# Substitutions in a minibinder against a bacterial RNA-binding protein

The target is a bacterial RNA-binding protein.

Target sequence: MADAGHGLTHGPALRIDKFLWFTRLAKSRSIAQKVAEDGHIRVNGRRIERSHTPVRPGDLITFPHPGGVRVVRVIQLPGRRGPASEAQCCYEELKLGH

Starting binder sequence: SLAAEEAELERLIRDVVGEYNSILAKYRADPGGPDGRRYRTWLRILKAVLRVLRMRLAAVRAAQ

Here is the predicted structure of the unmutated complex.
């Protein structure tokens, strides 16, 4: 349990599996967990090893989805899996083409 | 500083290129093997990461 996920980190963080689930970028939390554990998620260019890796506003997340590879910048951290309009306020998608 | 950011991006790009070439070699050795789909996904992810890193590096260099 590194400093990033607990205690006195500088600013709020959210586990990446919850972030992807809450923002509807993954259809289920178990899918988000599997994608992370398969080594398919990068945060700021670095591969993450665990589904509980924290993310923070400003982080760039690169991950697969059925239509290809998506890159999102975290804007704010959701507190719940809300409606799609609320979820979309939490990230900005960077367009890379296909 | 911009110089420090440039150096960090250059290091990350080298690391990602190295990882890409390593995975590509493993994929090419047995593309129909049990890890072939996983390697293809990793290669797609690494290409996207490289594209983003190269865009950021170009922006940092232009700002100097």
């Amino acid at each position: 349990m590194a400093d990033a996920g607990h205690g006195l980190t500088h600013g709020p963080a959210l586990r990446i599996d919850k972030f992807l689930w809450f923002t509807r970028l993954a259809k289920s939390r178990s899918i988000a967990q599997k994608v992370a554990e398969d080594g398919h998620i990068r945060v700021n260019g670095r591969r993450i090893e665990r589904s509980h890796t924290p993310v923070r506003p400003g982080d760039l997340i690169t991950f697969p989805h059925p239509g290809g590879v998506r890159v999102v910048r975290v804007i704010q951290l959701p507190g719940r899996r809300g409606p799609a309009s609320e979820a979309q306020c939490c990230y900005e998608e960077l367009k890379l083409g296909h | 500083s911009l110089a420090a950011e440039e150096a960090e991006l250059e290091r990350l790009i080298r690391d990602v290129v190295g990882e890409y070439n390593s995975i590509l070699a493993k994929y090419r050795a047995d593309p129909g093997g049990p890890d072939g789909r996983r390697y293809r996904t990793w290669l797609r992810i690494l290409k996207a990461v490289l594209r983003v890193l190269r865009m950021r590096l170009a922006a940092v260099r232009a700002a100097q």

Nothing here is measured: every structure and every effect on binding is a computed prediction.

## Round 1: Trp42→Gln

With Trp42→Gln in the binder's second helix, predicted binding is stronger than for the starting design. The tryptophan only grazes target Gly39 and His40, whereas glutamine settles against His40, although binder Arg38 loses its hydrogen bond to the backbone of target Asp38. A smaller, polar side chain may suit this loop better than a bulky ring. The variant becomes the current lead.

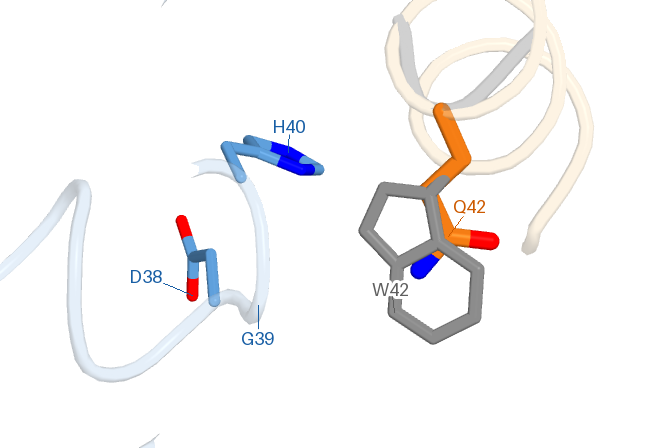
Trp42→Gln, with the old side chain in gray, the new one in orange, and target Asp38, Gly39 and His40 in blue. Each close-up shows one of several predicted models, with close polar atoms joined by dashes; the discussion ignores those that don't recur across predictions.

## Round 2: Glu19→Leu

Glu19→Leu, in the first helix, is predicted to weaken binding greatly. Glutamate forms salt bridges with target Arg42 and Arg47, and the leucine variant cannot be placed reliably on the target. Leucine has no charge to offer these arginines, which suggests that the pairing helps anchor the binder. Glu19 stays.

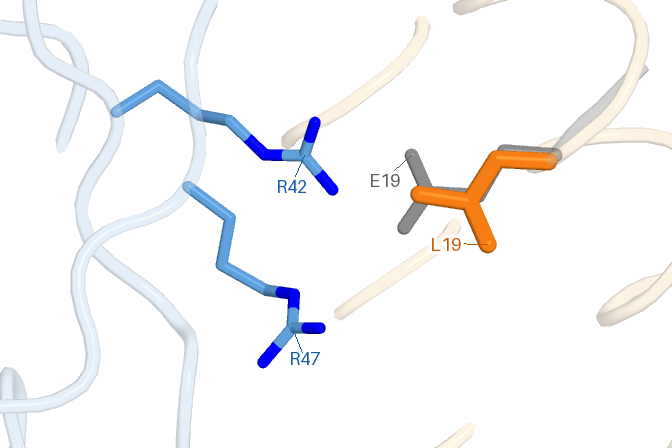
Glu19→Leu laid onto the earlier design's pose, beside target Arg42 and Arg47.

## Round 3: Thr41→Val

Thr41→Val, in the second helix, leaves predicted affinity about the same. Threonine rests against target His40, and valine touches both His40 and Pro64. The side chains are similar in shape, so the hydroxyl appears dispensable. The current lead keeps Thr41.

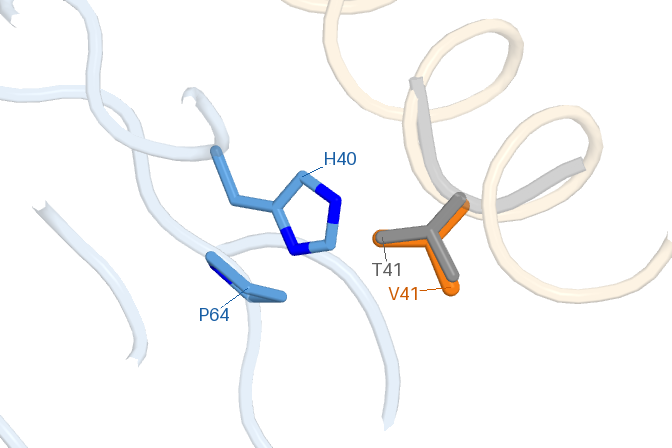
Thr41→Val with target His40 and Pro64.

## Round 4: Arg38→Thr + Arg51→His

Together, Arg38→Thr + Arg51→His in the second helix are expected to hurt binding. Binder position 38 only skims target His40 with either residue. Binder Arg51 lies against target Leu96, which histidine hardly reaches. That fading contact could explain the loss, but neither substitution is tested alone. Both arginines stay.

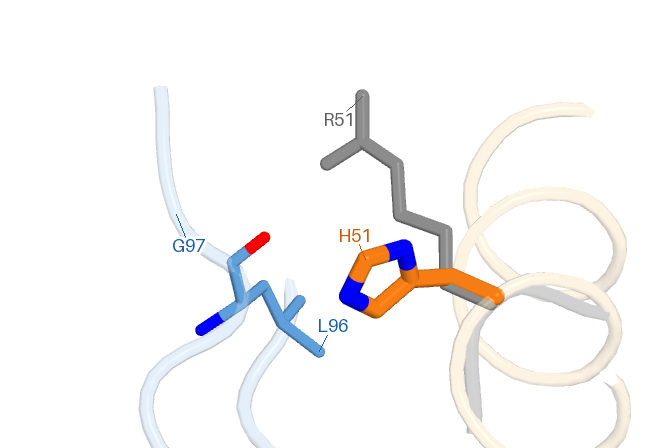
Arg51→His with target Leu96 and Gly97.

## Round 5: Val49→Asp

Predicted affinity is higher with Val49→Asp, in the second helix. Valine sits against target Arg42, Gly45 and Thr62. Aspartate stays against Arg42 and Thr62, adding a salt bridge to the former and a hydrogen bond to the latter, so it seems to satisfy polar groups that valine merely covers.

Elsewhere, binder Asp15 gains a salt bridge with target Arg46, and binder Ile45 trades target Phe63 for His40 and Arg42. Asp49 joins Gln42 in the current lead.

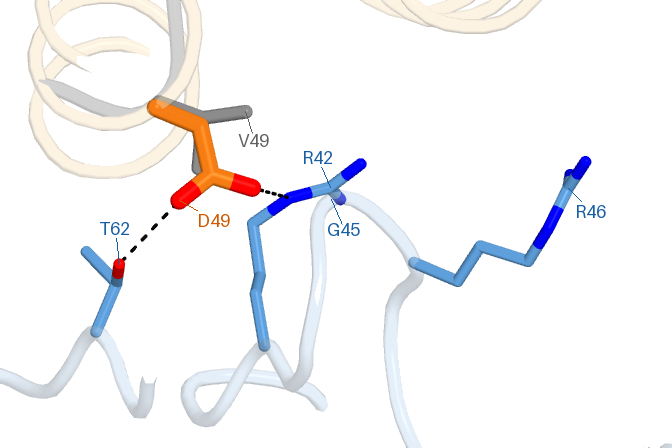
Val49→Asp among target Arg42, Gly45, Arg46 and Thr62.

## Round 6: Glu19→Trp

The Glu19→Trp variant is predicted to bind far more weakly. The first helix gives up the glutamate that bridges target Arg42 and Arg47, and no dependable binding arrangement emerges. Since an aromatic ring and leucine both fare badly, the missing negative charge is the likely common cause. Glu19 is retained.

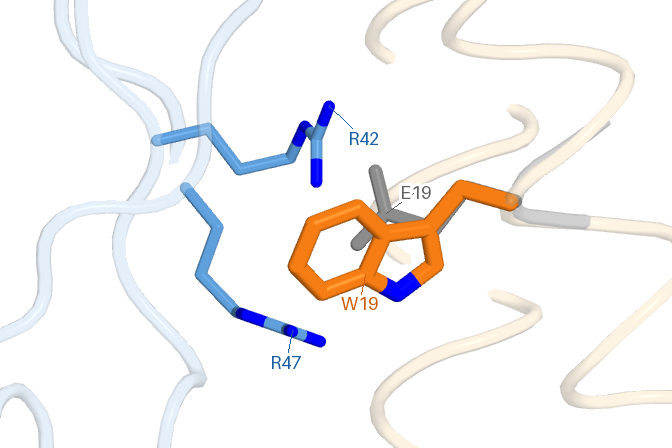
Glu19→Trp laid onto the earlier design's pose, beside target Arg42 and Arg47.

## Round 7: Arg44→Met + Asp49→Val

With Arg44→Met + Asp49→Val in the second helix, predicted binding is weaker. Methionine touches target Val69 just as arginine does, but valine forfeits the salt bridge to target Arg42 and the hydrogen bond to Thr62. Binder Glu8 also replaces Asp15 as the partner of target Arg46. Round 5 makes the return to valine the probable cause, while the effect of Met44 remains uncertain. Neither is kept.

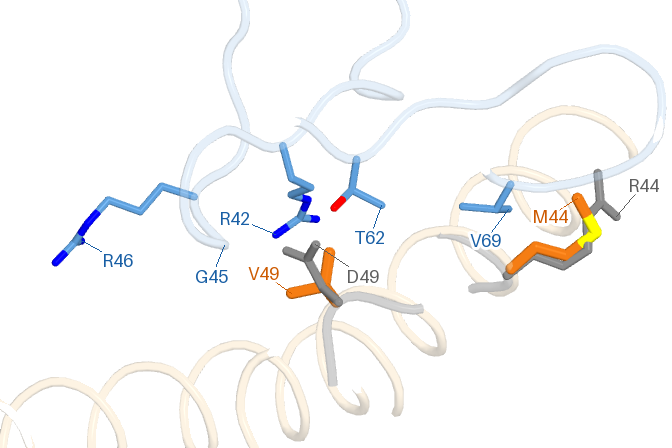
Arg44→Met + Asp49→Val with target Arg42, Arg46, Thr62 and Val69.

## Round 8: Ile45→Gln + Asp49→Trp

Ile45→Gln + Asp49→Trp, a turn apart on the second helix, give much lower predicted affinity. In the current lead, Ile45 contacts target His40, Arg42, Pro64 and Val69, while Asp49 bonds to target Arg42 and Thr62. The variant has no trustworthy placement. Added polarity at 45 and uncharged bulk at 49 could each be responsible, and the pair is set aside.

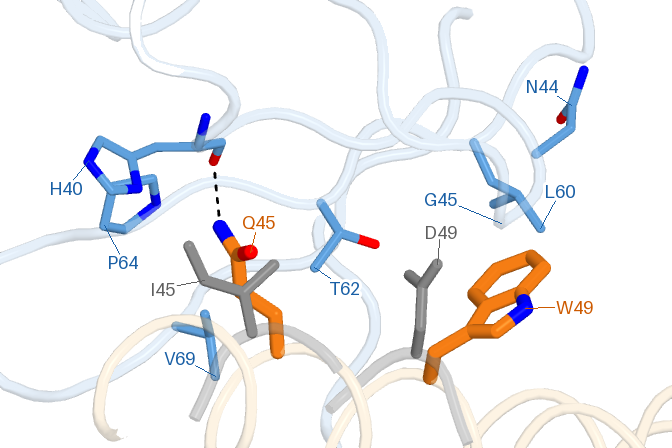
Ile45→Gln + Asp49→Trp with target His40, Leu60, Thr62, Pro64 and Val69.

## Round 9: Ile45→Val

Ile45→Val is predicted to strengthen binding. Valine keeps isoleucine's contacts with target Arg42 and Pro64, and meets Thr62 in place of His40 and Val69. Binder Thr41 now reaches target Pro64 too. Trimming a carbon while staying nonpolar may let the helix seat more comfortably. The current lead now carries Gln42, Val45 and Asp49.

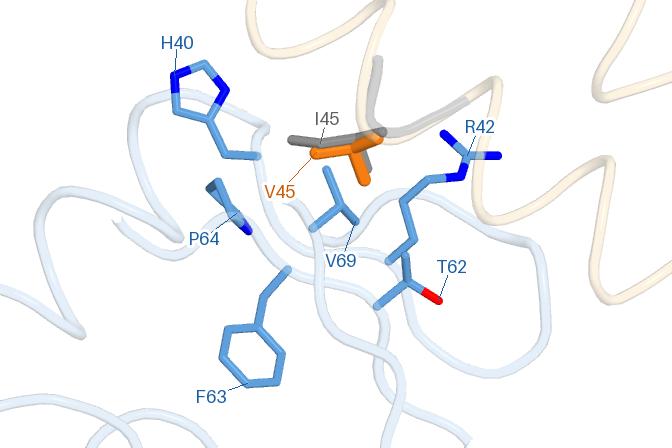
Ile45→Val among target His40, Arg42, Thr62, Pro64 and Val69.

## Round 10: Asp49→Tyr

Asp49→Tyr is expected to hurt binding. Tyrosine lies against target Gly45 and Leu60, abandoning aspartate's bonds to Arg42 and Thr62. The first helix is affected as well: binder Leu12 and Asp15 lose target Arg46, and binder Glu19 loses target Arg47. The ring's new contacts apparently cannot repay these losses, so Asp49 stays.

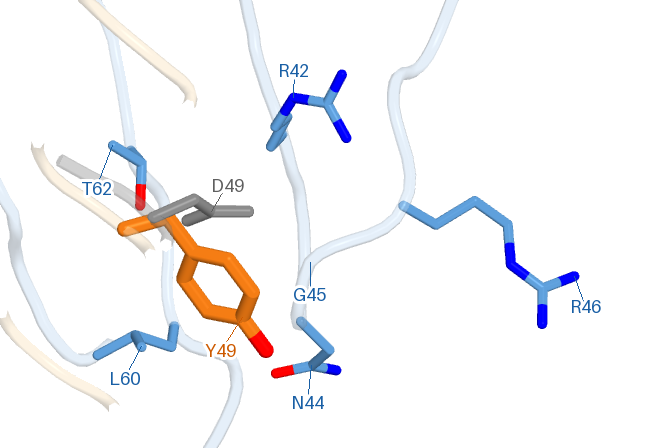
Asp49→Tyr with target Arg42, Gly45, Arg46, Leu60 and Thr62.

## Round 11: Asp49→Leu + Arg51→Ala

For Asp49→Leu + Arg51→Ala, predicted binding is far weaker. Leucine only brushes target Arg42, Thr62 and their neighbors. Alanine still touches target Leu96 but lacks arginine's hydrogen bond to its backbone.

The first helix loses the same contacts as in round 10, although binder Val52 and Met55 pick up target Leu94 and Leu96, respectively. The lost polar interactions probably outweigh these gains, but the blame cannot be divided between the substitutions. The current lead is unchanged.

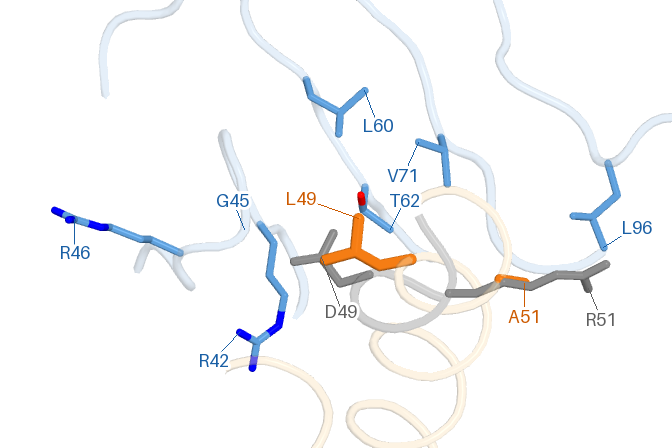
Asp49→Leu + Arg51→Ala with target Arg42, Leu60, Thr62, Val71 and Leu96.

## Round 12: Asp49→Gln

Asp49→Gln lowers predicted affinity. Glutamine still hydrogen-bonds to target Thr62 and touches Arg42, but its neutral amide cannot form the salt bridge. Binder Val45 also loses target Thr62, and binder Arg51 no longer rests on target Leu96, though binder Glu8 gains a salt bridge with target Arg46. Polarity alone seems insufficient at this position, and Asp49 is retained.

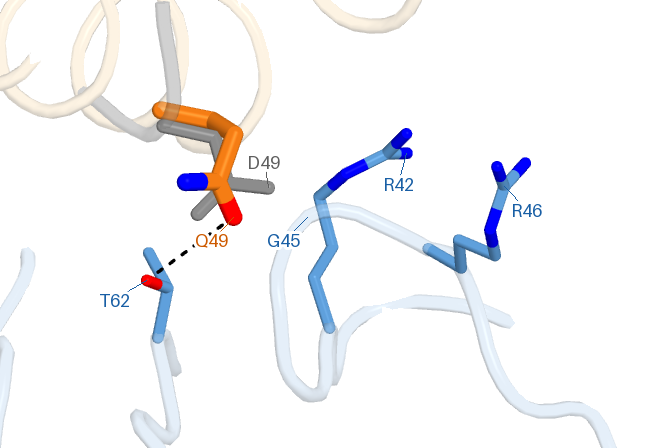
Asp49→Gln among target Arg42, Gly45, Arg46 and Thr62.

## Round 13: Val45→Asp

With Val45→Asp, the design is predicted to bind much more weakly. Valine nestles among target Arg42, Thr62 and Pro64. The variant docks differently, with its new aspartate paired to target Arg15 and close to the like charge of target Asp17. The original site probably cannot accommodate a charged group here, even with an arginine nearby. Val45 stays.

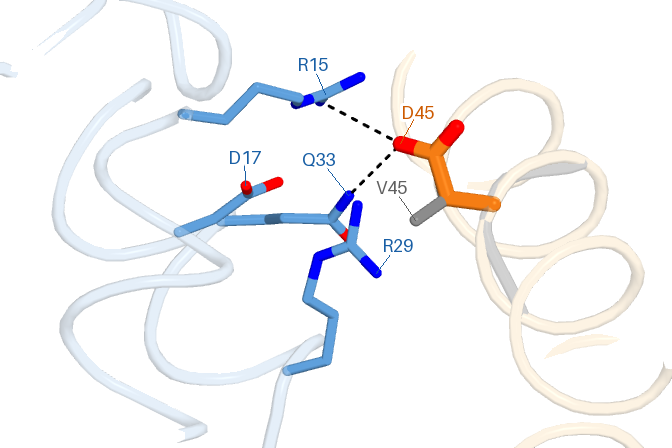
Val45→Asp with the old binder laid onto the new pose, near target Arg15, Asp17, Arg29 and Gln33.

## Round 14: Val45→Thr

Val45→Thr is predicted to weaken binding. Threonine keeps target Arg42 but exchanges Thr62 and Pro64 for Phe63 and Val69, and binder Arg51 stops leaning on target Leu96. Because threonine is nearly valine's shape, the result suggests that this partly hydrophobic patch prefers a methyl to a hydroxyl. The current lead keeps valine.

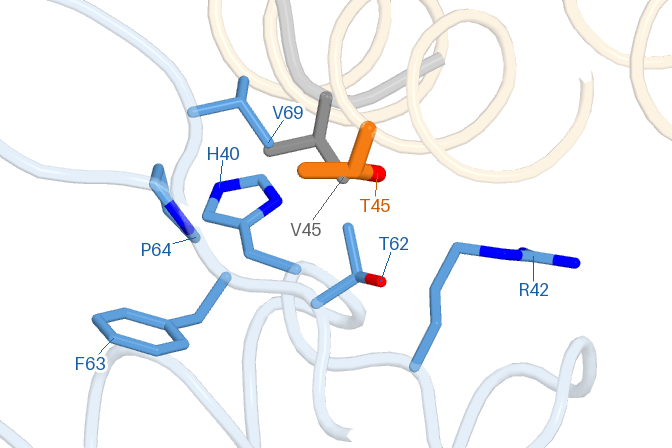
Val45→Thr among target Arg42, Thr62, Phe63, Pro64 and Val69.

## Round 15: Leu46→Gln

After Leu46→Gln in the second helix, predicted binding is essentially unchanged. Both side chains lie against target Arg42, so this contact does not appear to require a hydrophobic residue. Leu46 remains.

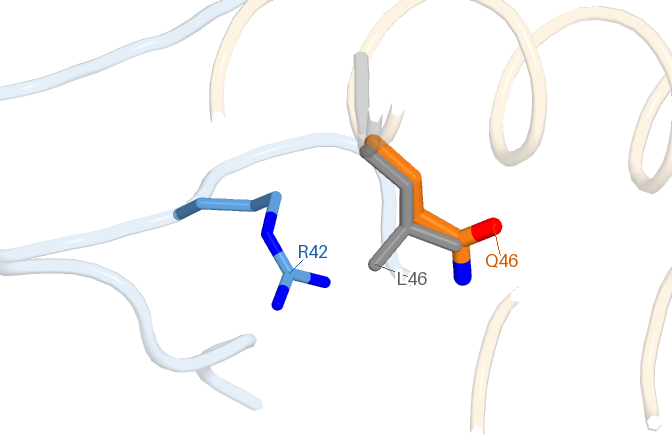
Leu46→Gln beside target Arg42.

## Round 16: Arg51→Lys

Arg51→Lys is expected neither to help nor to hurt appreciably. Like arginine, lysine rests against target Leu96 and hydrogen-bonds to its backbone. A long side chain with a positively charged tip seems to serve in either form. Arg51 is kept.

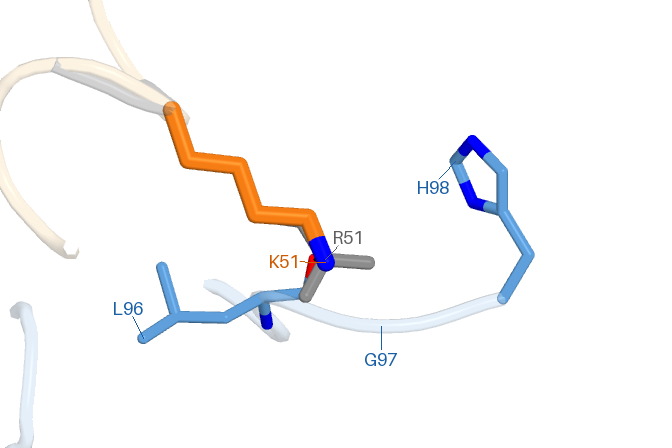
Arg51→Lys with target Leu96, Gly97 and His98.

## Round 17: Thr41→Tyr + Leu46→Gln

Thr41→Tyr + Leu46→Gln make predicted affinity far lower. Tyrosine keeps threonine's contact with target His40 but loses Pro64, while glutamine still meets target Arg42. Leu46→Gln alone is neutral in round 15, which points to the tyrosine, by itself or in combination. Its ring may be too large, though the modest contact change does not explain so large a drop. Neither is carried forward.

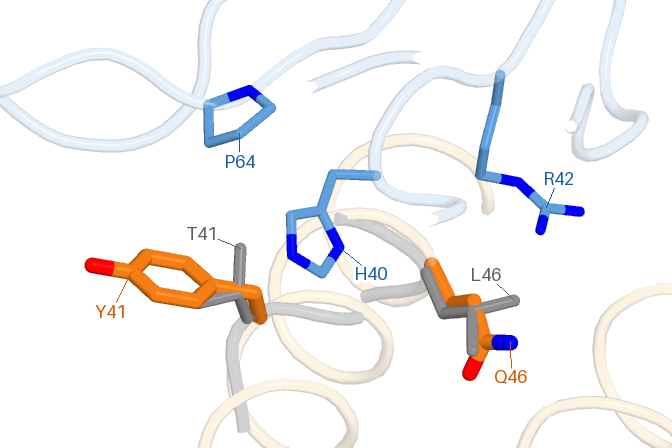
Thr41→Tyr + Leu46→Gln with target His40, Arg42 and Pro64.

## Round 18: Val16→Ser + Val52→Met

With Val16→Ser + Val52→Met, the design is predicted to bind more tightly. In the first helix, Val16 only grazes target Arg42 and Gly45, whereas serine hydrogen-bonds to Arg42. In the second, Val52 touches target Val71, while the longer methionine reaches Leu60 and Leu96 instead. Binder Leu53 also gains contact with target Gly45. The new hydrogen bond, the hydrophobic reach or both may account for the gain, and both substitutions are kept.

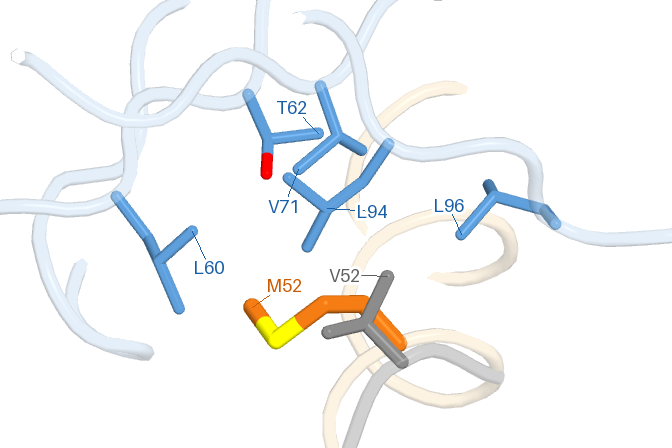
Val52→Met among target Leu60, Thr62, Val71, Leu94 and Leu96.

## The final design

The best design overall carries Val16→Ser + Trp42→Gln + Ile45→Val + Val49→Asp + Val52→Met. Its predicted binding is far stronger than the starting design's, and its interface is modelled with confidence.

Final binder sequence: SLAAEEAELERLIRDSVGEYNSILAKYRADPGGPDGRRYRTQLRVLKADLRMLRMRLAAVRAAQ

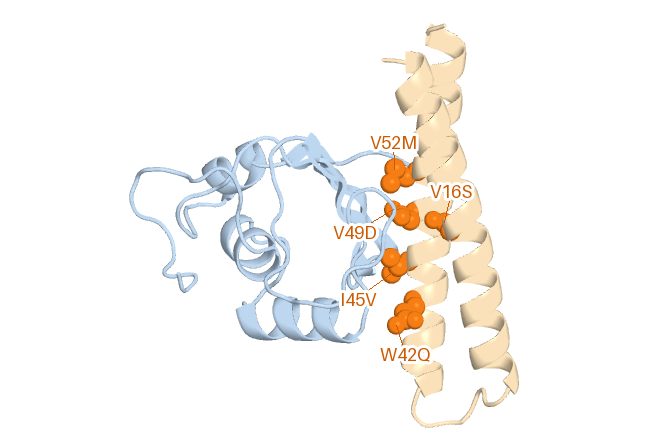
The whole final complex, with the target in pale blue, the binder in pale orange, and side chains that differ from the start as orange spheres.

## What this target wants from a binder

The predictions favor acidic side chains facing the target's arginine-rich loop. Binder Glu19 pairs with target Arg42 and Arg47, and binder Asp49 bonds to target Arg42 and Thr62. Every variant that removes either charge has weaker predicted binding. Alongside them, binder Asp15 pairs with target Arg46.

Near target His40 and Pro64, the predictions favor modest size: nonpolar valine at binder position 45, threonine or valine at 41, and glutamine over tryptophan at 42, where it hydrogen-bonds to the backbone of target Asp38 in the final model. Arginine or lysine at binder position 51 serves target Leu96, and position 46 accepts leucine or glutamine. Binder Ser16 and Met52 are favored as a pair, supplying a hydroxyl for target Arg42 and a long hydrophobic chain for target Leu60 and Leu96.

The predictions argue against uncharged replacements at binder positions 19 and 49, polar or charged groups at 45, and probably a bulky ring at 41.